# Editing a nanobody against a Rothia helix-turn-helix protein

The target is a DNA-binding helix-turn-helix protein from Rothia.

Target sequence: MENGSAHKDWEHEFGASVAIFSALAHPLRLAIAHHLVERPHSVSELHSCLGISQPLASHHLRILREAHVIEGQQQGRATIYSLKDHHISHIVTDVHAHTKEQS

Starting nanobody, numbered sequentially along the chain: EVQLVESGGGLVQPGGSLRLSCAASGFTFSMWYMSWVRQAPGKGLEWIGVILGGGSTDYNPSLKSLVTISRDNSKNTLYLQMNSLRAEDTATYYCARVAGMSSSGGGYRFDIWGQGTTVTVSS

All structures and binding outcomes here are computed predictions, not experimental measurements.

## Mutant 1: G54P, S56R, Y108L

In the binder, the Gly54 backbone hydrogen-bonds to target Glu71, Ser56 rests against target Asp85, and Tyr108 grazes target His86. Together, G54P, S56R and Y108L are predicted to impair binding severely. No reliable binding pose emerges, possibly because proline restricts the backbone and lacks an amide hydrogen to donate. The starting nanobody remains the parent sequence.

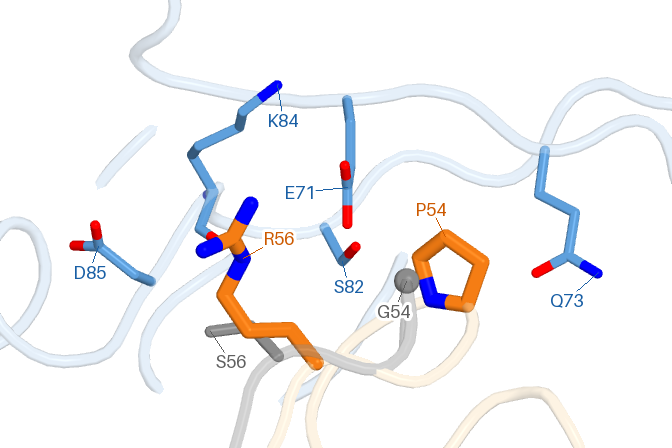
G54P and S56R near target Glu71 and Asp85, with old side chains gray, new ones orange and target residues blue. Here and below, any dashes link polar atoms that lie close in one sampled model; the text counts only contacts that most of the models share.

## Mutant 2: M31D, A99P, M101I

M31D replaces a methionine lying against target His41 and Ile80, A99P an alanine grazing target Glu38, and M101I a methionine against target Ser89 and His90. This mutant is a far poorer predicted binder and cannot be placed confidently. A charge beside the target's nonpolar Ile80 may be costly, as may proline in the binder's CDR3 loop.

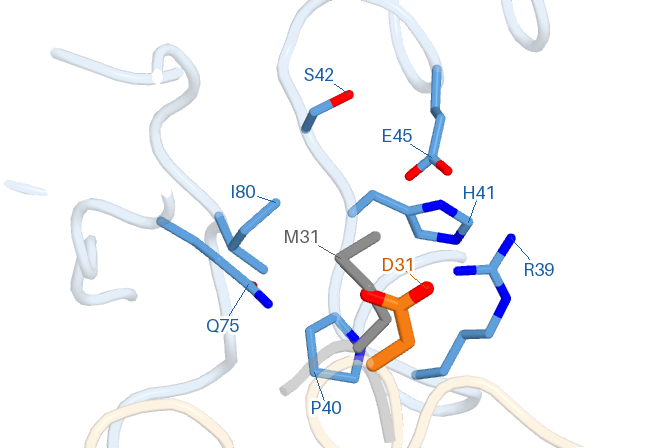
M31D beside target His41 and Ile80.

## Mutant 3: M31S, S56N, A99L

M31S shortens the side chain meeting target His41 and Ile80, while S56N and A99L enlarge those beside target Asp85 and Glu38. The edits are predicted to diminish binding. The new contacts are uncertain, though serine plausibly offers too little nonpolar surface to replace methionine.

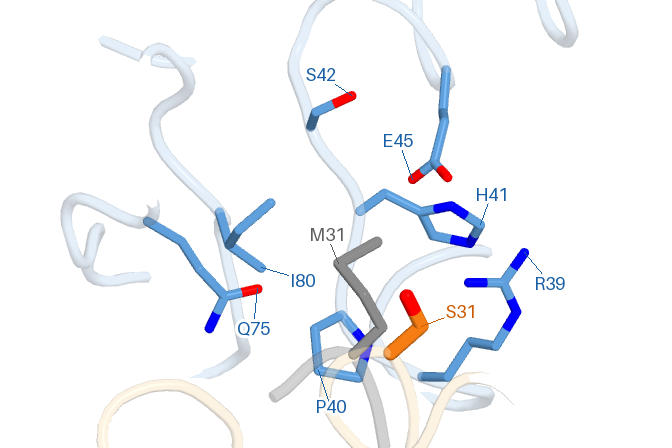
M31S near target Pro40, His41 and Ile80.

## Mutant 4: L52F, D58R, G105P

L52F and D58R alter CDR2 residues touching target Asp85 and His86, respectively, and G105P replaces a glycine skimming target His90 and Asp94. The mutant is inferior by the score. Without a dependable pose, the effects of added bulk, reversed charge and a stiffer loop remain unclear.

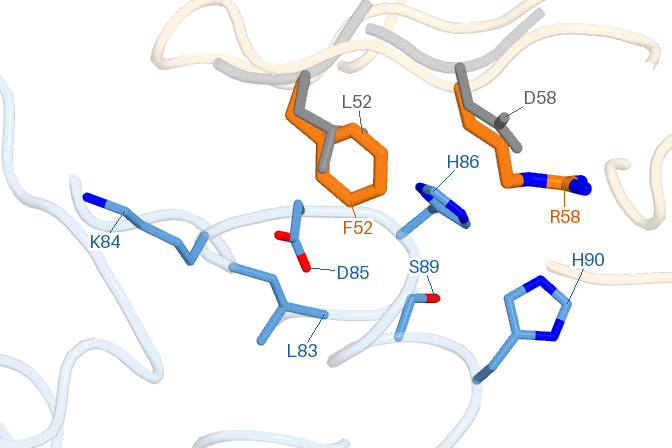
L52F and D58R alongside target Asp85 and His86.

## Mutant 5: M31Y, Y33I, G54H

Binder Tyr33 hydrogen-bonds to the target backbone at Leu36 and Leu83 and nestles among target Glu38, Arg39, Pro40 and Ser82. Y33I comes with M31Y and G54H, beside target Ile80 and Glu71. The combination is predicted to destabilize the complex greatly, and its geometry is unresolved. Isoleucine has no hydroxyl for hydrogen bonding, which may contribute.

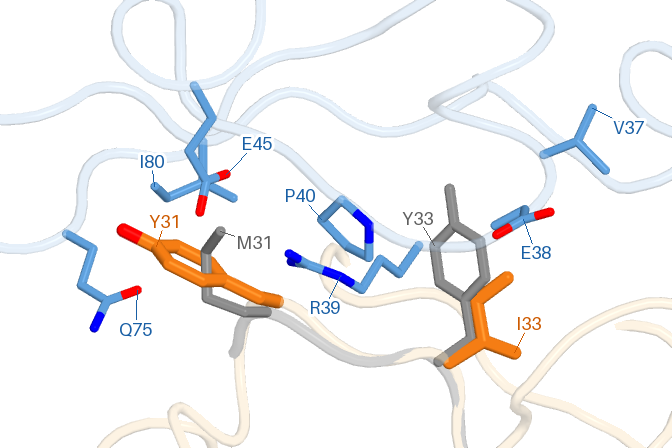
Y33I and M31Y laid onto the parent's pose, near target Arg39, Pro40 and Ile80.

## Mutant 6: L52D, G55F, D58K

L52D and D58K change the residues against target Asp85 and His86, and G55F adds a ring where glycine brushes target Glu71. These edits are predicted to diminish binding sharply. No convincing arrangement appears; repulsion between binder Asp52 and target Asp85 is one possible cause.

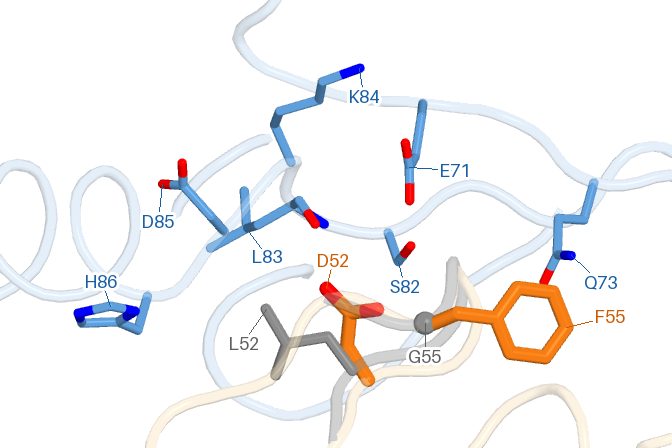
L52D and G55F overlaid on the parent's pose, beside target Glu71 and Asp85.

## Mutant 7: D58Y, G100A, M101Y

D58Y and M101Y replace residues contacting target His86, Ser89 and His90, while G100A adds a methyl group near target Glu38. The result is far inferior by the score and has no trustworthy pose. Enlarging two adjacent CDR3 residues may crowd the loop, but no single edit can be blamed.

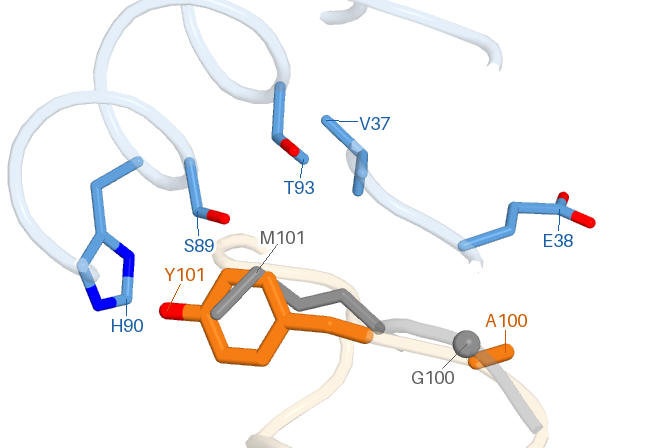
M101Y and G100A laid onto the parent's pose, near target Glu38, Ser89 and His90.

## Mutant 8: Y33R, S102T, G105N

Y33R removes the tyrosine bridging target Leu36 and Leu83. S102T and G105N change residues in faint contact with target Thr93, His90 and Asp94. The mutant is a much poorer predicted binder, with uncertain placement. Flexible, charged arginine probably substitutes badly for a ring lying beside target Arg39.

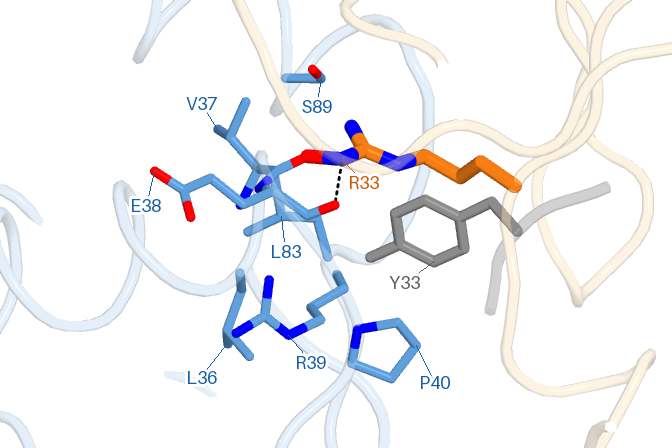
Y33R among target Leu36, Arg39 and Leu83.

## Mutant 9: Y33N, S56P, G105P

Y33N shortens the same bridging residue, while S56P and G105P replace small residues beside target Asp85 and His90. The set is predicted to impair binding heavily and yields no clear pose. Asparagine can hydrogen-bond but likely lacks tyrosine's reach, and the prolines may distort their loops.

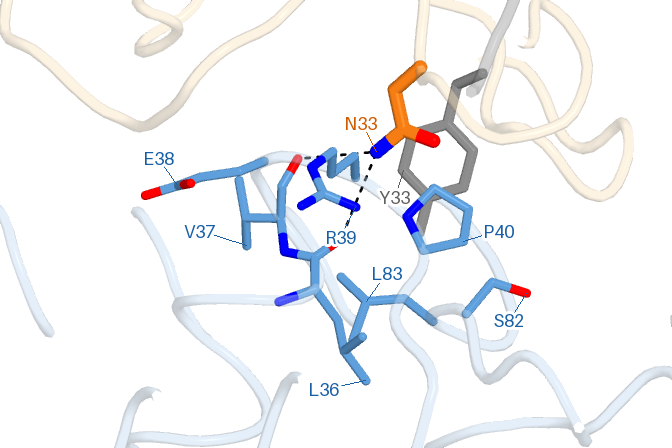
Y33N near target Leu36, Pro40 and Leu83.

## Mutant 10: S56Y, M101L, S104M

S56Y enlarges the residue against target Asp85, M101L puts a branched chain beside target Ser89 and His90, and S104M replaces a serine grazing target Asp94. The edits are predicted to destabilize the complex. The modelled contacts are too uncertain to explain why.

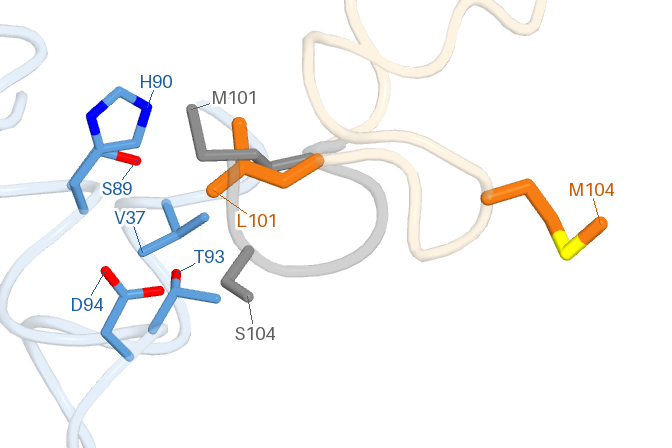
M101L and S104M beside target Ser89, His90 and Asp94.

## Mutant 11: M31H, W32D, S56R

W32D replaces a tryptophan lying against target Arg39, alongside M31H and S56R at the contacts with target Ile80 and Asp85. This mutant is far inferior by the score. Although both new charges appear complementary, no credible pose results, perhaps because exposed charge pairs cannot replace tryptophan's broad surface.

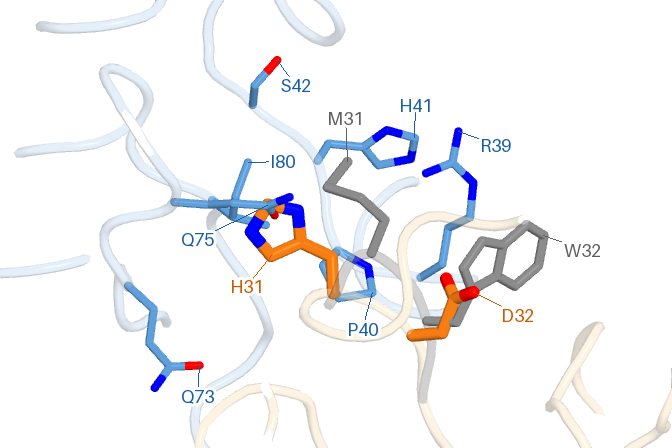
M31H and W32D overlaid on the parent's pose, near target Arg39 and Ile80.

## Mutant 12: L52Y, D58Y, M101R

L52Y and D58Y replace the residues touching target Asp85 and His86, and M101R replaces the methionine against target Ser89 and His90. Together they are predicted to boost binding greatly, and this mutant becomes the parent sequence.

Binder Tyr52 spreads across target Leu83, Asp85, His86 and Ser89, hydrogen-bonding to the last. Binder Tyr58 lies against target His86 and His87. Binder Arg101 meets target Val37 and also hydrogen-bonds to target Ser89, while binder Met31 loses its contact with target His41.

Tyrosine and arginine both combine packing surface with a polar tip, which probably suits this partly polar patch. The credit belongs to the set: D58Y also appears in mutant 7, so it does not guarantee a gain.

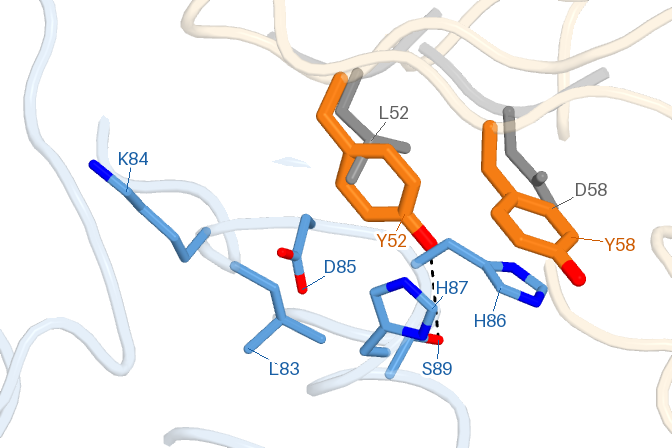
L52Y and D58Y beside target Asp85, His86, His87 and Ser89.

## Mutant 13: T28S, F29L, A99V

T28S and A99V alter residues that only brush target Gln75 and Glu38, and F29L changes one with no lasting target contact. The mutant is superior by the score and becomes the parent sequence. Contacts at these positions are essentially unchanged and do not explain the gain; subtle reshaping of the loops is one possibility.

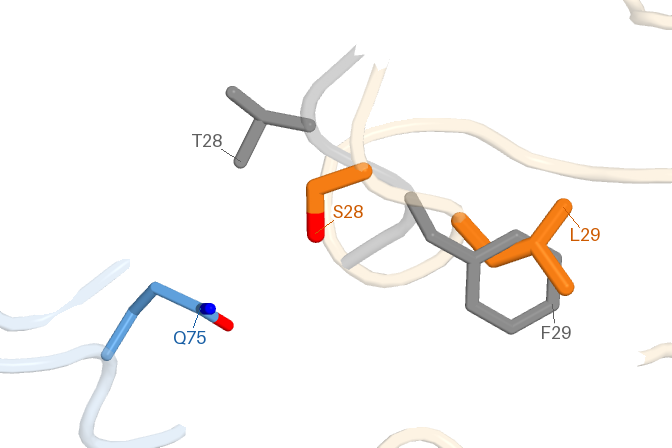
T28S and F29L with target Gln75.

## Mutant 14: S30D, G54S, S56Y

S30D and G54S replace residues hydrogen-bonded to target Gln75 and Glu71, and S56Y replaces the serine against target Asp85. The mutant is a poorer predicted binder, so the parent sequence stands.

Hydrogen bonds to both target residues persist. Binder Ser54 also reaches target Gln73, and binder Tyr56 and Arg101 gain contacts with target His86. However, binder Tyr52 loses both its packing and its hydrogen bond with target Ser89, suggesting that the added bulk shifts CDR2.

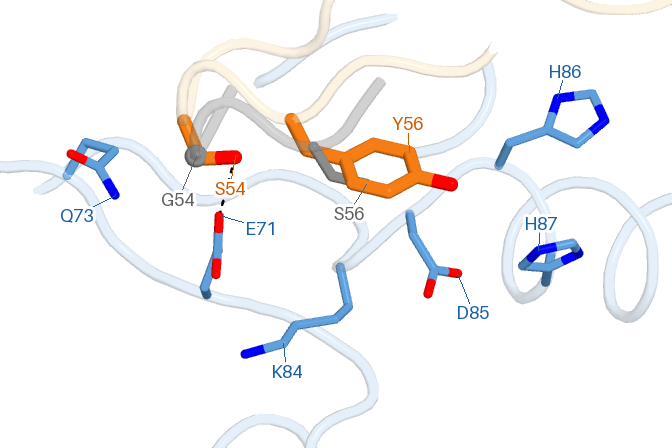
G54S and S56Y near target Glu71, Gln73, Asp85 and His86.

## Mutant 15: S30R, M31H, S56D

S30R and S56D replace the serines at target Gln75 and Asp85. M31H replaces a methionine that touches target Ile80 and hydrogen-bonds through its backbone to target Arg39. The edits are predicted to impair binding severely.

Binder His31 takes over the bond to target Gln75, and binder Asp56 bonds to target His86 but sits close to the like-charged Asp85. Repulsion there may displace neighbors: binder Tyr52 leaves target Leu83, Tyr58 leaves target His87, and Arg101 loses its bond to target Ser89.

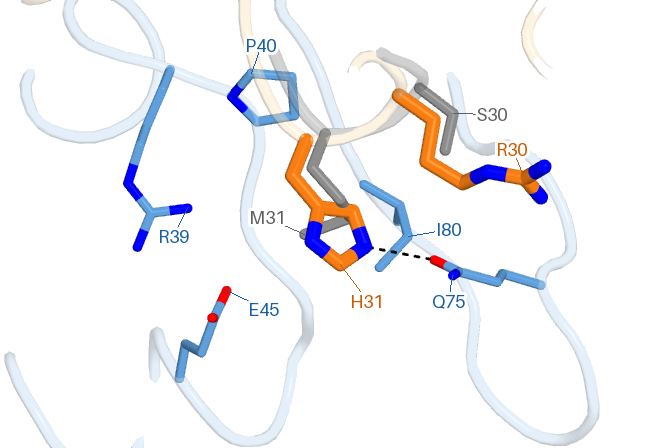
M31H and S30R near target Arg39, Gln75 and Ile80.

## Mutant 16: M31Q, Y52L, R101V

Y52L and R101V remove both side chains that hydrogen-bond to target Ser89, while M31Q changes the contact with target Ile80. The mutant is far inferior by the score, with no well-defined pose. Leucine and valine are shorter and nonpolar, so lost reach and hydrogen bonding are likely contributors.

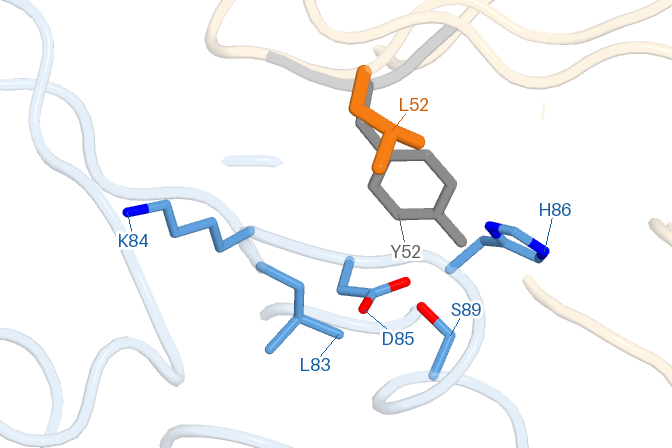
Y52L beside target Leu83, Asp85 and Ser89.

## Mutant 17: Y52L, Y58N, R101W

Y52L and Y58N remove the rings flanking target His86, and R101W replaces the arginine touching target Val37, Ser89 and Thr93. These edits are predicted to destabilize the complex greatly. The nanobody has no reliable placement, suggesting that tryptophan's bulk cannot compensate for losing all three side chains.

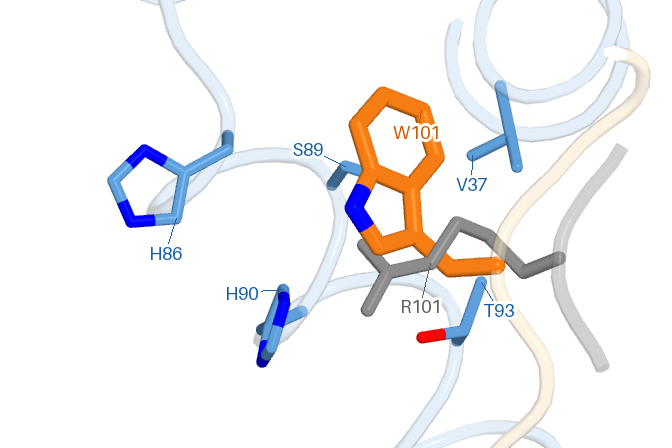
R101W near target Val37, Ser89 and Thr93.

## Mutant 18: S28P, G54Y, R101G

S28P alters a faint contact with target Gln75, G54Y replaces the glycine bonded to target Glu71, and R101G removes the side chain reaching target Ser89. The result is a much poorer predicted binder.

Binder Tyr54 covers target Glu71, Gly72 and Gln73 and bonds to the backbone of target Ile80. Yet binder Gly101 scarcely reaches target Val37, Tyr52 loses target Leu83 and its bond to Ser89, and Tyr58 leaves target His87. The new contacts apparently cannot repay these losses.

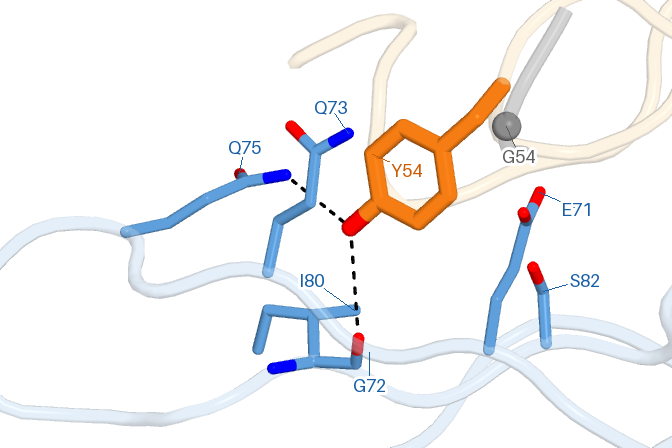
G54Y beside target Glu71, Gln73 and Ile80.

## Mutant 19: W32A, G54N, Y108N

W32A removes the ring against target Arg39, G54N replaces the glycine at target Glu71, and Y108N shortens a tyrosine that now touches and hydrogen-bonds to target His86. The edits are predicted to diminish binding sharply.

Binder Asn54 bonds to target Glu71 and the Lys84 backbone, but binder Ala32 only grazes target Pro40, and binder Asn108 makes no lasting contact. Both hydrogen bonds to target Ser89 disappear. Their loss, with that of the aromatic packing, probably outweighs the gains.

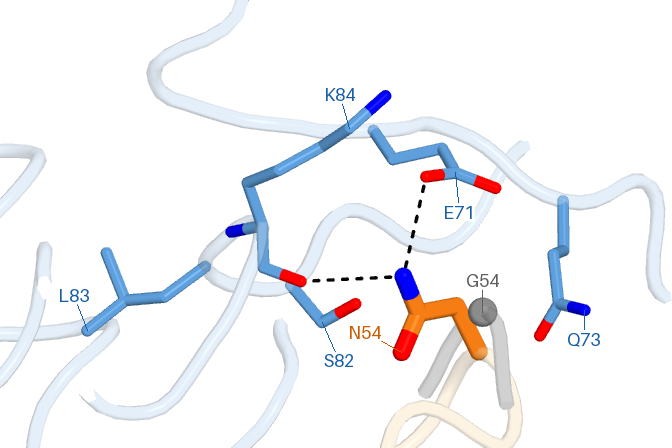
G54N near target Glu71 and Lys84.

## The final design and what this target wants

The best design is mutant 13, a far better predicted binder than the start, with a moderately confident modelled interface. It carries T28S, F29L, L52Y, D58Y, A99V and M101R.

Final sequence: EVQLVESGGGLVQPGGSLRLSCAASGFSLSMWYMSWVRQAPGKGLEWIGVIYGGGSTYYNPSLKSLVTISRDNSKNTLYLQMNSLRAEDTATYYCARVVGRSSSGGGYRFDIWGQGTTVTVSS

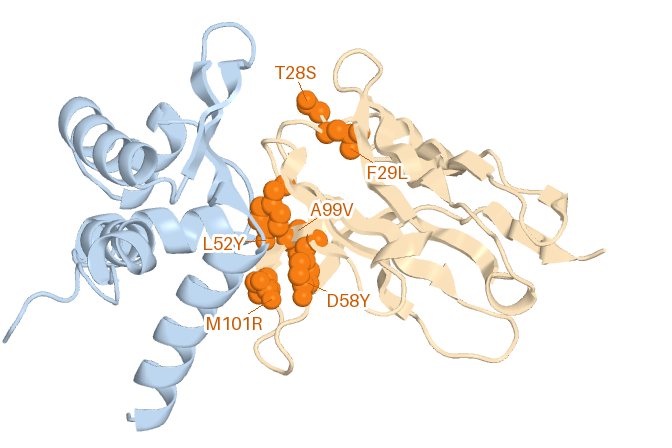
The final complex, with the target pale blue, the binder pale orange and side chains that differ from the start as orange spheres.

The predictions favor side chains that both pack and hydrogen-bond. Binder Tyr33 bridges the target backbone at Leu36 and Leu83, while binder Tyr52 and Arg101 converge on target Ser89. Aromatic residues at binder positions 32, 58 and 108 cover target Arg39, His86 and His87. Binder Met31 supplies nonpolar contact with target Ile80, and binder Ser30 a hydrogen bond to target Gln75.

The predictions also favor keeping binder Gly54 and Ser56 small. They argue against acidic residues beside target Asp85, prolines in the contacting loops, and removal of interface rings. Because every mutant combines edits, these preferences are inferences. The most consistent warning concerns target Ser89: each mutant that gives up a hydrogen bond to it is a poorer predicted binder, even when it gains contacts elsewhere.